Tuning a nanobody against a RimP domain protein

The target was a ribosome maturation factor RimP N-terminal domain-containing protein from Lachnospiraceae: MRHEIKKIAKITDELTTFFLEYNAKIVEIKLEETGENKIISVLAKQIDNVDEVIKEIKEHLSYERAIEMEEYYWELTGESECHDGLSLVGVMVDEASLDYSIEDSFVYVELIRKHEVQRKKK

The starting binder was a 122-residue nanobody: QVQLQESGGGLVQAGGSLRLSCAASGRTLSFRSMGWFRQAPGKEREFVAAVNLSDGSTYNADSVKGRFTISRDNAKNTVSLQMNSLKPEDTAVYYCAASYEDILDDGALLYWGQGTQVTVSS

The two are predicted to dock like this:
Amino acid sequence: MRHEIKKIAKITDELTTFFLEYNAKIVEIKLEETGENKIISVLAKQIDNVDEVIKEIKEHLSYERAIEMEEYYWELTGESECHDGLSLVGVMVDEASLDYSIEDSFVYVELIRKHEVQRKKK
Amino acid sequence: QVQLQESGGGLVQAGGSLRLSCAASGRTLSFRSMGWFRQAPGKEREFVAAVNLSDGSTYNADSVKGRFTISRDNAKNTVSLQMNSLKPEDTAVYYCAASYEDILDDGALLYWGQGTQVTVSS
Repeated sequence: MRHEIKKIAKITDELTTFFLEYNAKIVEIKLEETGENKIISVLAKQIDNVDEVIKEIKEHLSYERAIEMEEYYWELTGESECHDGLSLVGVMVDEASLDYSIEDSFVYVELIRKHEVQRKKK
Repeated sequence: QVQLQESGGGLVQAGGSLRLSCAASGRTLSFRSMGWFRQAPGKEREFVAAVNLSDGSTYNADSVKGRFTISRDNAKNTVSLQMNSLKPEDTAVYYCAASYEDILDDGALLYWGQGTQVTVSS
């Protein structure tokens, strides 16, 4: 896929921006390659409004990855400074998982982007 | 929610051995680290051993170095603690802990098991 490195960086950019806009005081990002998968993990801590963060994540990261939509969004948002929030992330990843605690004010997001993705029927 | 389930505790004579196991159930998310803490009656909970699940590195408290070995098992998010040359002062409730960060970091957010009793008779 063209721009693979920049796409991974864009995913981290969108997640970091999202959590910082909700005043997370600590954001940890881990990028890991395992076999044919890229794993992007984000732990955000000390978030003022965790339940709203969770709602946004569930709403926007529920999309299935679609290569046609990924390329469409990339053409619109690519290397520009325009951020389309979590919707862009949702179409660029194959799996998204969420854990959180309201009491401890954290959110953990684990994203899986597979190395080569064939077009999938919907 | 994530739940940690310990096993392998029991009664053993001084000089003996036990093997504790801990498995995470529920979500399939990847912890960065897992480990063991223990708490003797009337004392504070203290660190015993930890393993980083990404790179396999381990760390033992000085009080158990050379006698206890932590290892990760074949299953994801599963660890074991081999305890050899057990002493009466090792008597405690042993708690499994897991985190999306290093469990030794200050302020690390930890999931805890319910604990398993280890009793070492003289």

The site lay on the target's strands, where Leu43, Phe106 and Tyr108 sat among acidic Glu28, Asp99 and Glu110 and basic Lys30 and Lys45. It also took in Ser97, Leu98, Tyr100, Ser101 and a loop residue, Asp104. Residues are numbered sequentially along each chain, without an antibody numbering scheme.

All structures and binding effects here were computed, so however plausible, they remain unmeasured predictions. Each mutant was built on and compared with the reference, the best design up to that point.

1. With Ser30Lys+Tyr111Phe installed, the nanobody was predicted to be an inferior binder. Its Ser30, in CDR1, had hydrogen-bonded to target Glu110, and its Tyr111, in CDR3, to target Asp99. The mutant lacked both hydroxyls and had no reliable pose, so neither mutation could be singled out.

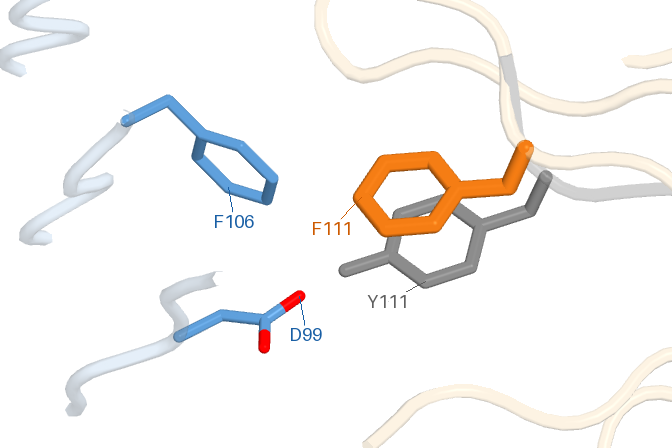
Tyr111Phe beside target Asp99 and Phe106, with the old side chain gray, the new one orange and target residues blue. Dashes in these pictures mark polar contacts in a single prediction; the description keeps to bonds found in a majority of the models.

2. On this prediction, Ser30Gly made binding much weaker. Serine had reached target Tyr108 and Glu110 through its backbone and Glu110 through its side chain, whereas the glycine mutant could not be placed with confidence. Losing the hydroxyl and loosening the loop may both have mattered.

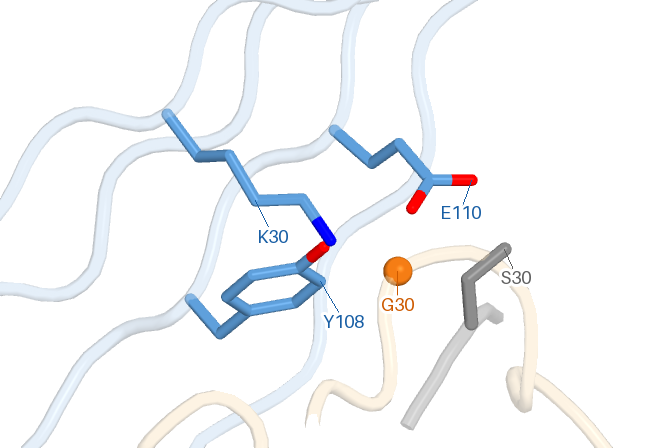
Ser30Gly with target Lys30, Tyr108 and Glu110.

3. With Glu101Arg, modelled binding weakened sharply. The CDR3 glutamate had rested against target Leu43 and formed a salt bridge with Lys45, despite lying near Glu28. No dependable pose emerged for arginine, which presumably traded attraction to Lys45 for repulsion.

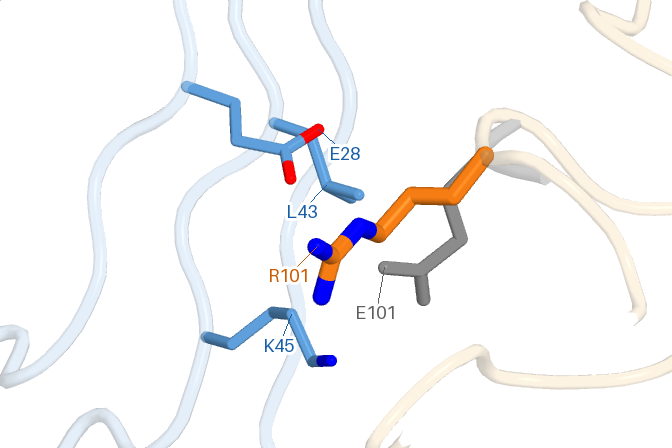
Glu101Arg, laid onto the reference pose, with target Glu28, Leu43 and Lys45.

4. Leu29Pro+Tyr111Leu improved predicted engagement and became the reference. In CDR1, proline kept leucine's contacts with target Ser97, Asp99, Tyr108 and Glu110 and added Leu98, perhaps while stiffening the loop. Binder Leu111 gave up tyrosine's hydrogen bond to Asp99, but the backbone of framework Val2 gained one there. Binder Ser30 and Ser54 lost their bonds to target Tyr108 and Lys30, respectively. Neither mutation was tested alone.

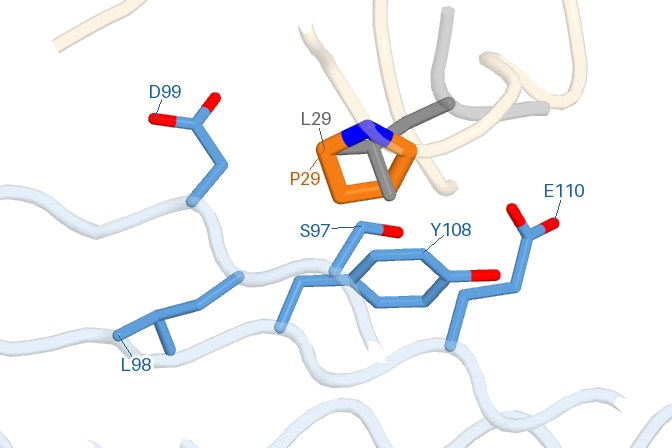
Leu29Pro with target Ser97, Leu98, Asp99, Tyr108 and Glu110.

5. By the model's reckoning, Tyr100Leu was a far weaker binder than the reference. The nanobody's CDR3 tyrosine had hydrogen-bonded to target Asp99 and lain against Phe106 and Tyr108. Leucine, with neither ring nor hydroxyl, left the pose uncertain, suggesting that hydrophobicity alone was insufficient.

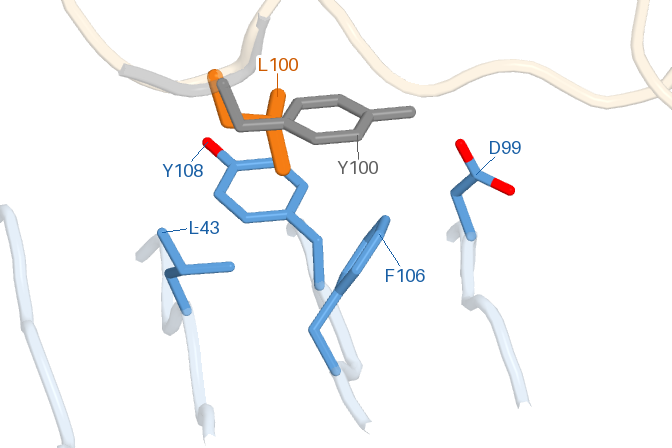
Tyr100Leu, overlaid on the reference pose, with target Leu43, Asp99, Phe106 and Tyr108.

6. Carrying Ser30Ile, the nanobody was expected to be a poorer binder. Serine's two hydrogen bonds to target Glu110 gave way to glancing contact with Tyr108 and Glu110. A branched hydrocarbon offers a carboxylate nothing to bond with.

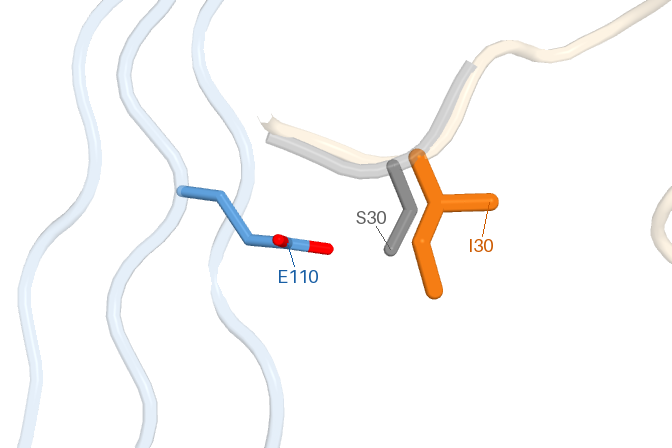
Ser30Ile beside target Glu110.

7. Tyr100Lys was predicted to make binding much weaker, and yielded no trustworthy pose. Lysine could in principle pair with target Asp99, but its flexible chain was probably a poor substitute for a ring against Phe106 and Tyr108.

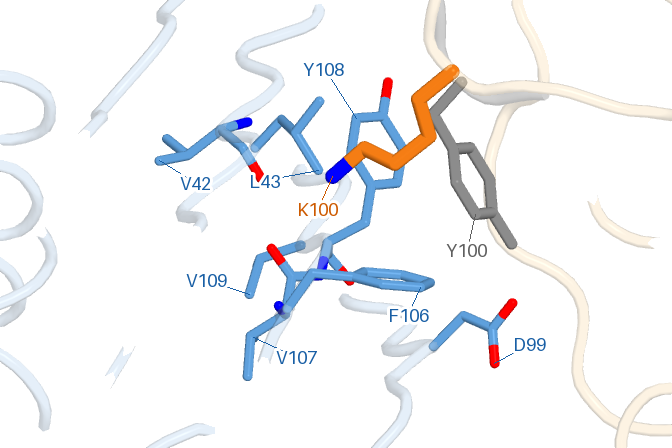
Tyr100Lys, placed on the reference pose, with target residues including Asp99, Phe106 and Tyr108.

8. With Thr28Gly, computed binding improved, and the mutation was carried forward. Both residues only brushed target Ser97, so contacts did not explain the gain. Glycine may have let CDR1 bend more comfortably before Pro29.

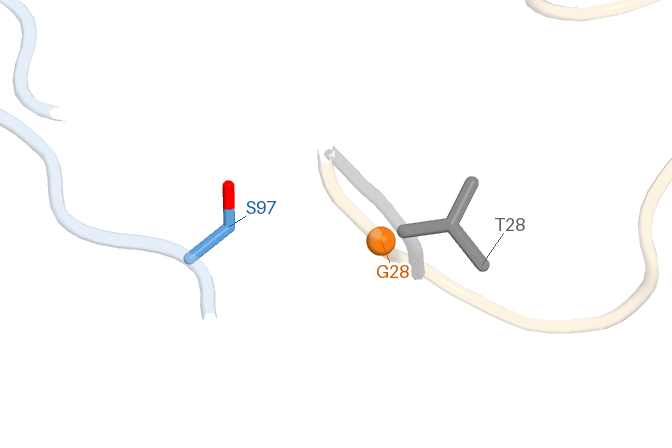
Thr28Gly near target Ser97.

9. Pro29Asn+Ser30Thr greatly reduced modelled engagement. Asparagine hydrogen-bonded to target Ser97 but lost proline's packing against Leu98, Asp99 and Glu110, and binder Val2 lost its bond to Asp99. Threonine preserved serine's hydrogen bonds and added a backbone bond to target Tyr108. That pointed toward the loss of proline as the cost, though the pair was never separated.

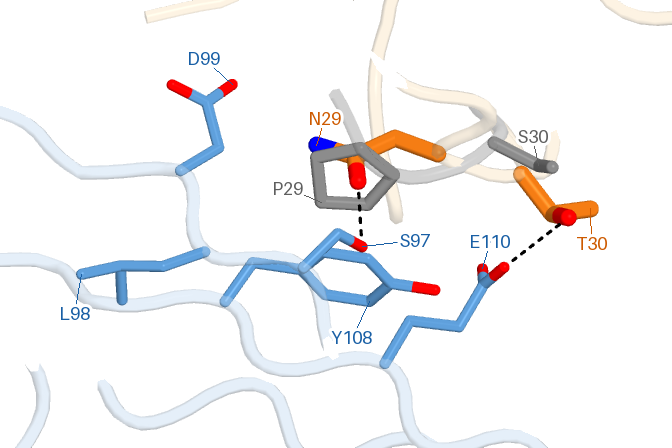
Pro29Asn+Ser30Thr with target Ser97, Leu98, Asp99, Tyr108 and Glu110.

10. The model rated Tyr100Trp+Leu109Phe a far weaker binder and found no convincing pose. In CDR3, Leu109 had packed against target Lys45 and Phe106, and Tyr100 also touched Phe106. Two larger side chains may have crowded that patch, while tyrosine's hydroxyl was no longer available to target Asp99.

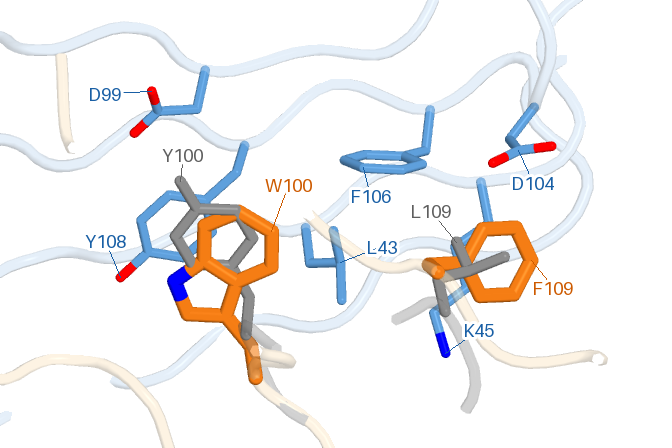
Tyr100Trp+Leu109Phe with target Leu43, Lys45, Asp99, Asp104, Phe106 and Tyr108.

11. With Arg27Asn in place, the nanobody was predicted to be a superior binder, and it became the reference. This CDR1 arginine had initially touched target Leu98 and Asp99 but by now had no stable contact. Asparagine merely grazed Ser97, while the backbone of binder Gln1 gained a hydrogen bond to target Tyr100. The benefit may have been indirect, through a better-seated N-terminus.

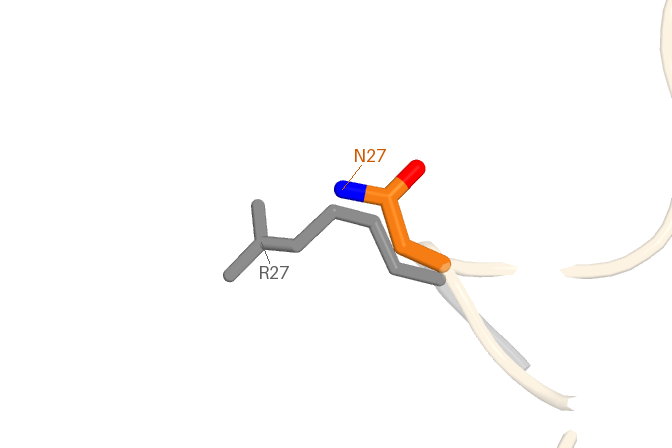
Arg27Asn, with no target residue close enough to be drawn.

12. According to the prediction, Leu110Arg+Leu111Tyr made binding weaker. Binder Leu110 had only skimmed target Asp104, and arginine found no lasting partner. Tyr111 kept the contact Leu111 had by then made with target Phe106 and restored the bond to Asp99. However, binder Val2 lost its own bond to Asp99 and Gln1 left target Tyr100, hinting that tyrosine competed with the N-terminus.

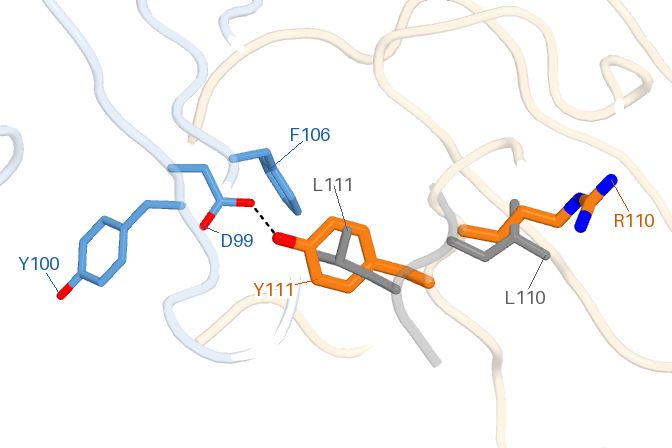
Leu110Arg+Leu111Tyr with target Asp99, Tyr100 and Phe106.

13. With Gly28Tyr+Glu101Trp, expected binding fell steeply. The pose shifted, with tyrosine lying against target Asp99 and tryptophan bonding to Glu28 and spreading over Lys30, Ser41, Leu43 and Tyr108. New polar contacts formed elsewhere too, but the salt bridge to target Lys45 vanished, along with binder Val2's bond to Asp99 and CDR1 contacts with Glu110. The new contacts apparently could not replace the old.

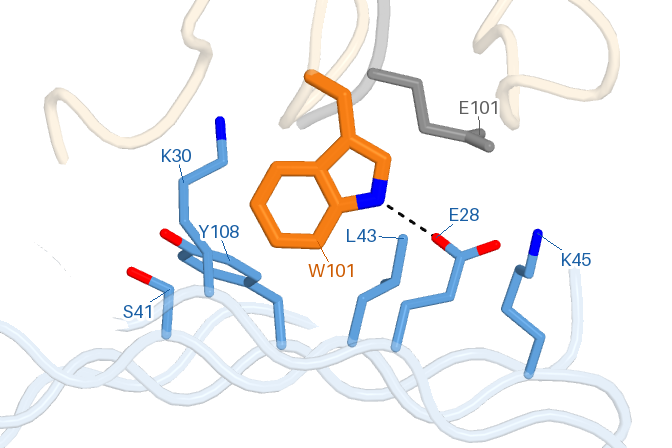
Glu101Trp with target Glu28, Lys30, Ser41, Leu43, Lys45 and Tyr108.

14. Ser30Tyr lowered computed engagement. Tyrosine made only faint contact with target Tyr108 and Glu110, serine's hydrogen bonds disappeared, and binder Gln1 lost target Tyr100. A hydroxyl seemed useful here only when held close to the backbone.

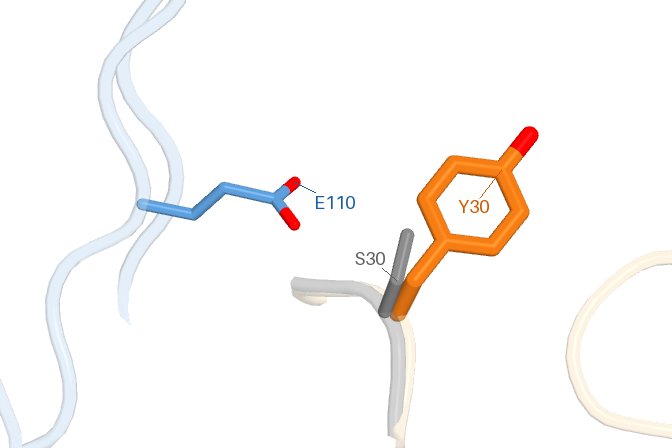
Ser30Tyr beside target Glu110.

15. As modelled, Tyr100His+Leu110Gly was a much weaker binder, with no credible pose. Histidine's shorter ring may have failed to span target Asp99, Phe106 and Tyr108 as tyrosine had. Binder Leu110 had scarcely met the target, but glycine there could also have loosened CDR3.

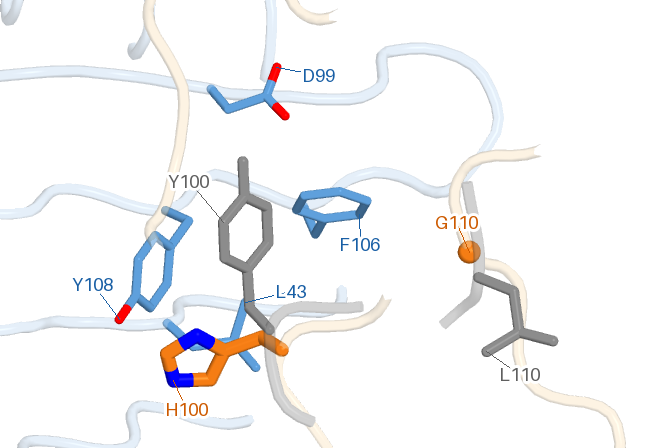
Tyr100His+Leu110Gly, laid onto the reference pose, with target Leu43, Asp99, Phe106 and Tyr108.

16. With Ser30Asp+Tyr100Ser installed, the nanobody was predicted to be a far inferior binder, and its pose was unresolved. Aspartate put a negative charge where serine had bonded to target Glu110, while Ser100 kept a hydroxyl but lost the ring that had met Phe106 and Tyr108. Either could have been damaging.

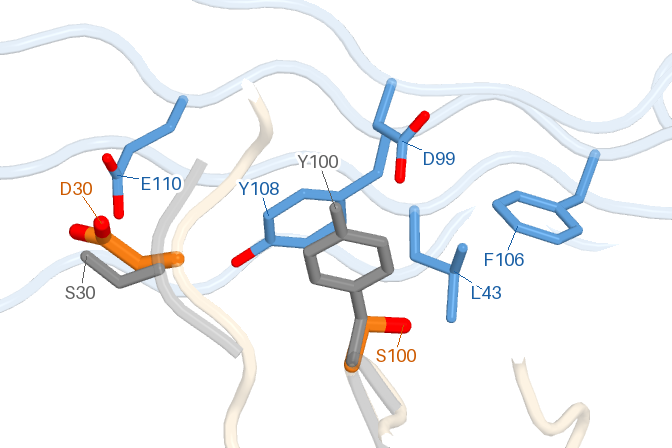
Ser30Asp+Tyr100Ser, overlaid on the reference pose, with target Leu43, Asp99, Phe106, Tyr108 and Glu110.

The best design was mutant 11, carrying Arg27Asn+Thr28Gly+Leu29Pro+Tyr111Leu. It was predicted to bind far better than the start, with moderate confidence in its interface: QVQLQESGGGLVQAGGSLRLSCAASGNGPSFRSMGWFRQAPGKEREFVAAVNLSDGSTYNADSVKGRFTISRDNAKNTVSLQMNSLKPEDTAVYYCAASYEDILDDGALLLWGQGTQVTVSS

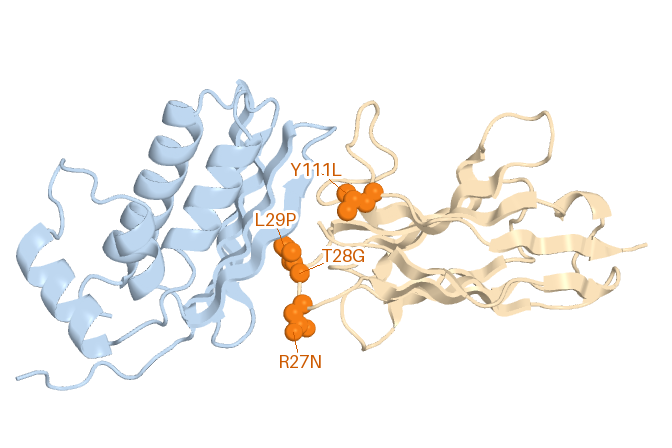
The final complex, with the target pale blue, the binder pale orange and side chains that differ from the start as orange spheres.

For this target, the predictions favored three anchors on the binder: a small hydroxyl at Ser30 for target Glu110, a tyrosine at position 100 joining Asp99 to Phe106 and Tyr108, and an acid at Glu101 facing Lys45. Around them, they favored Pro29 across the target's strands, Leu109 and Leu111 against Phe106, and compact Asn27 and Gly28 at the edge. The binder's Gln1 and Val2 appeared to need room to reach target Tyr100 and Asp99. The predictions argued against bulk or glycine at binder position 30, a positive charge at 101, every tested replacement of its Tyr100, and new contacts gained at the expense of these anchors.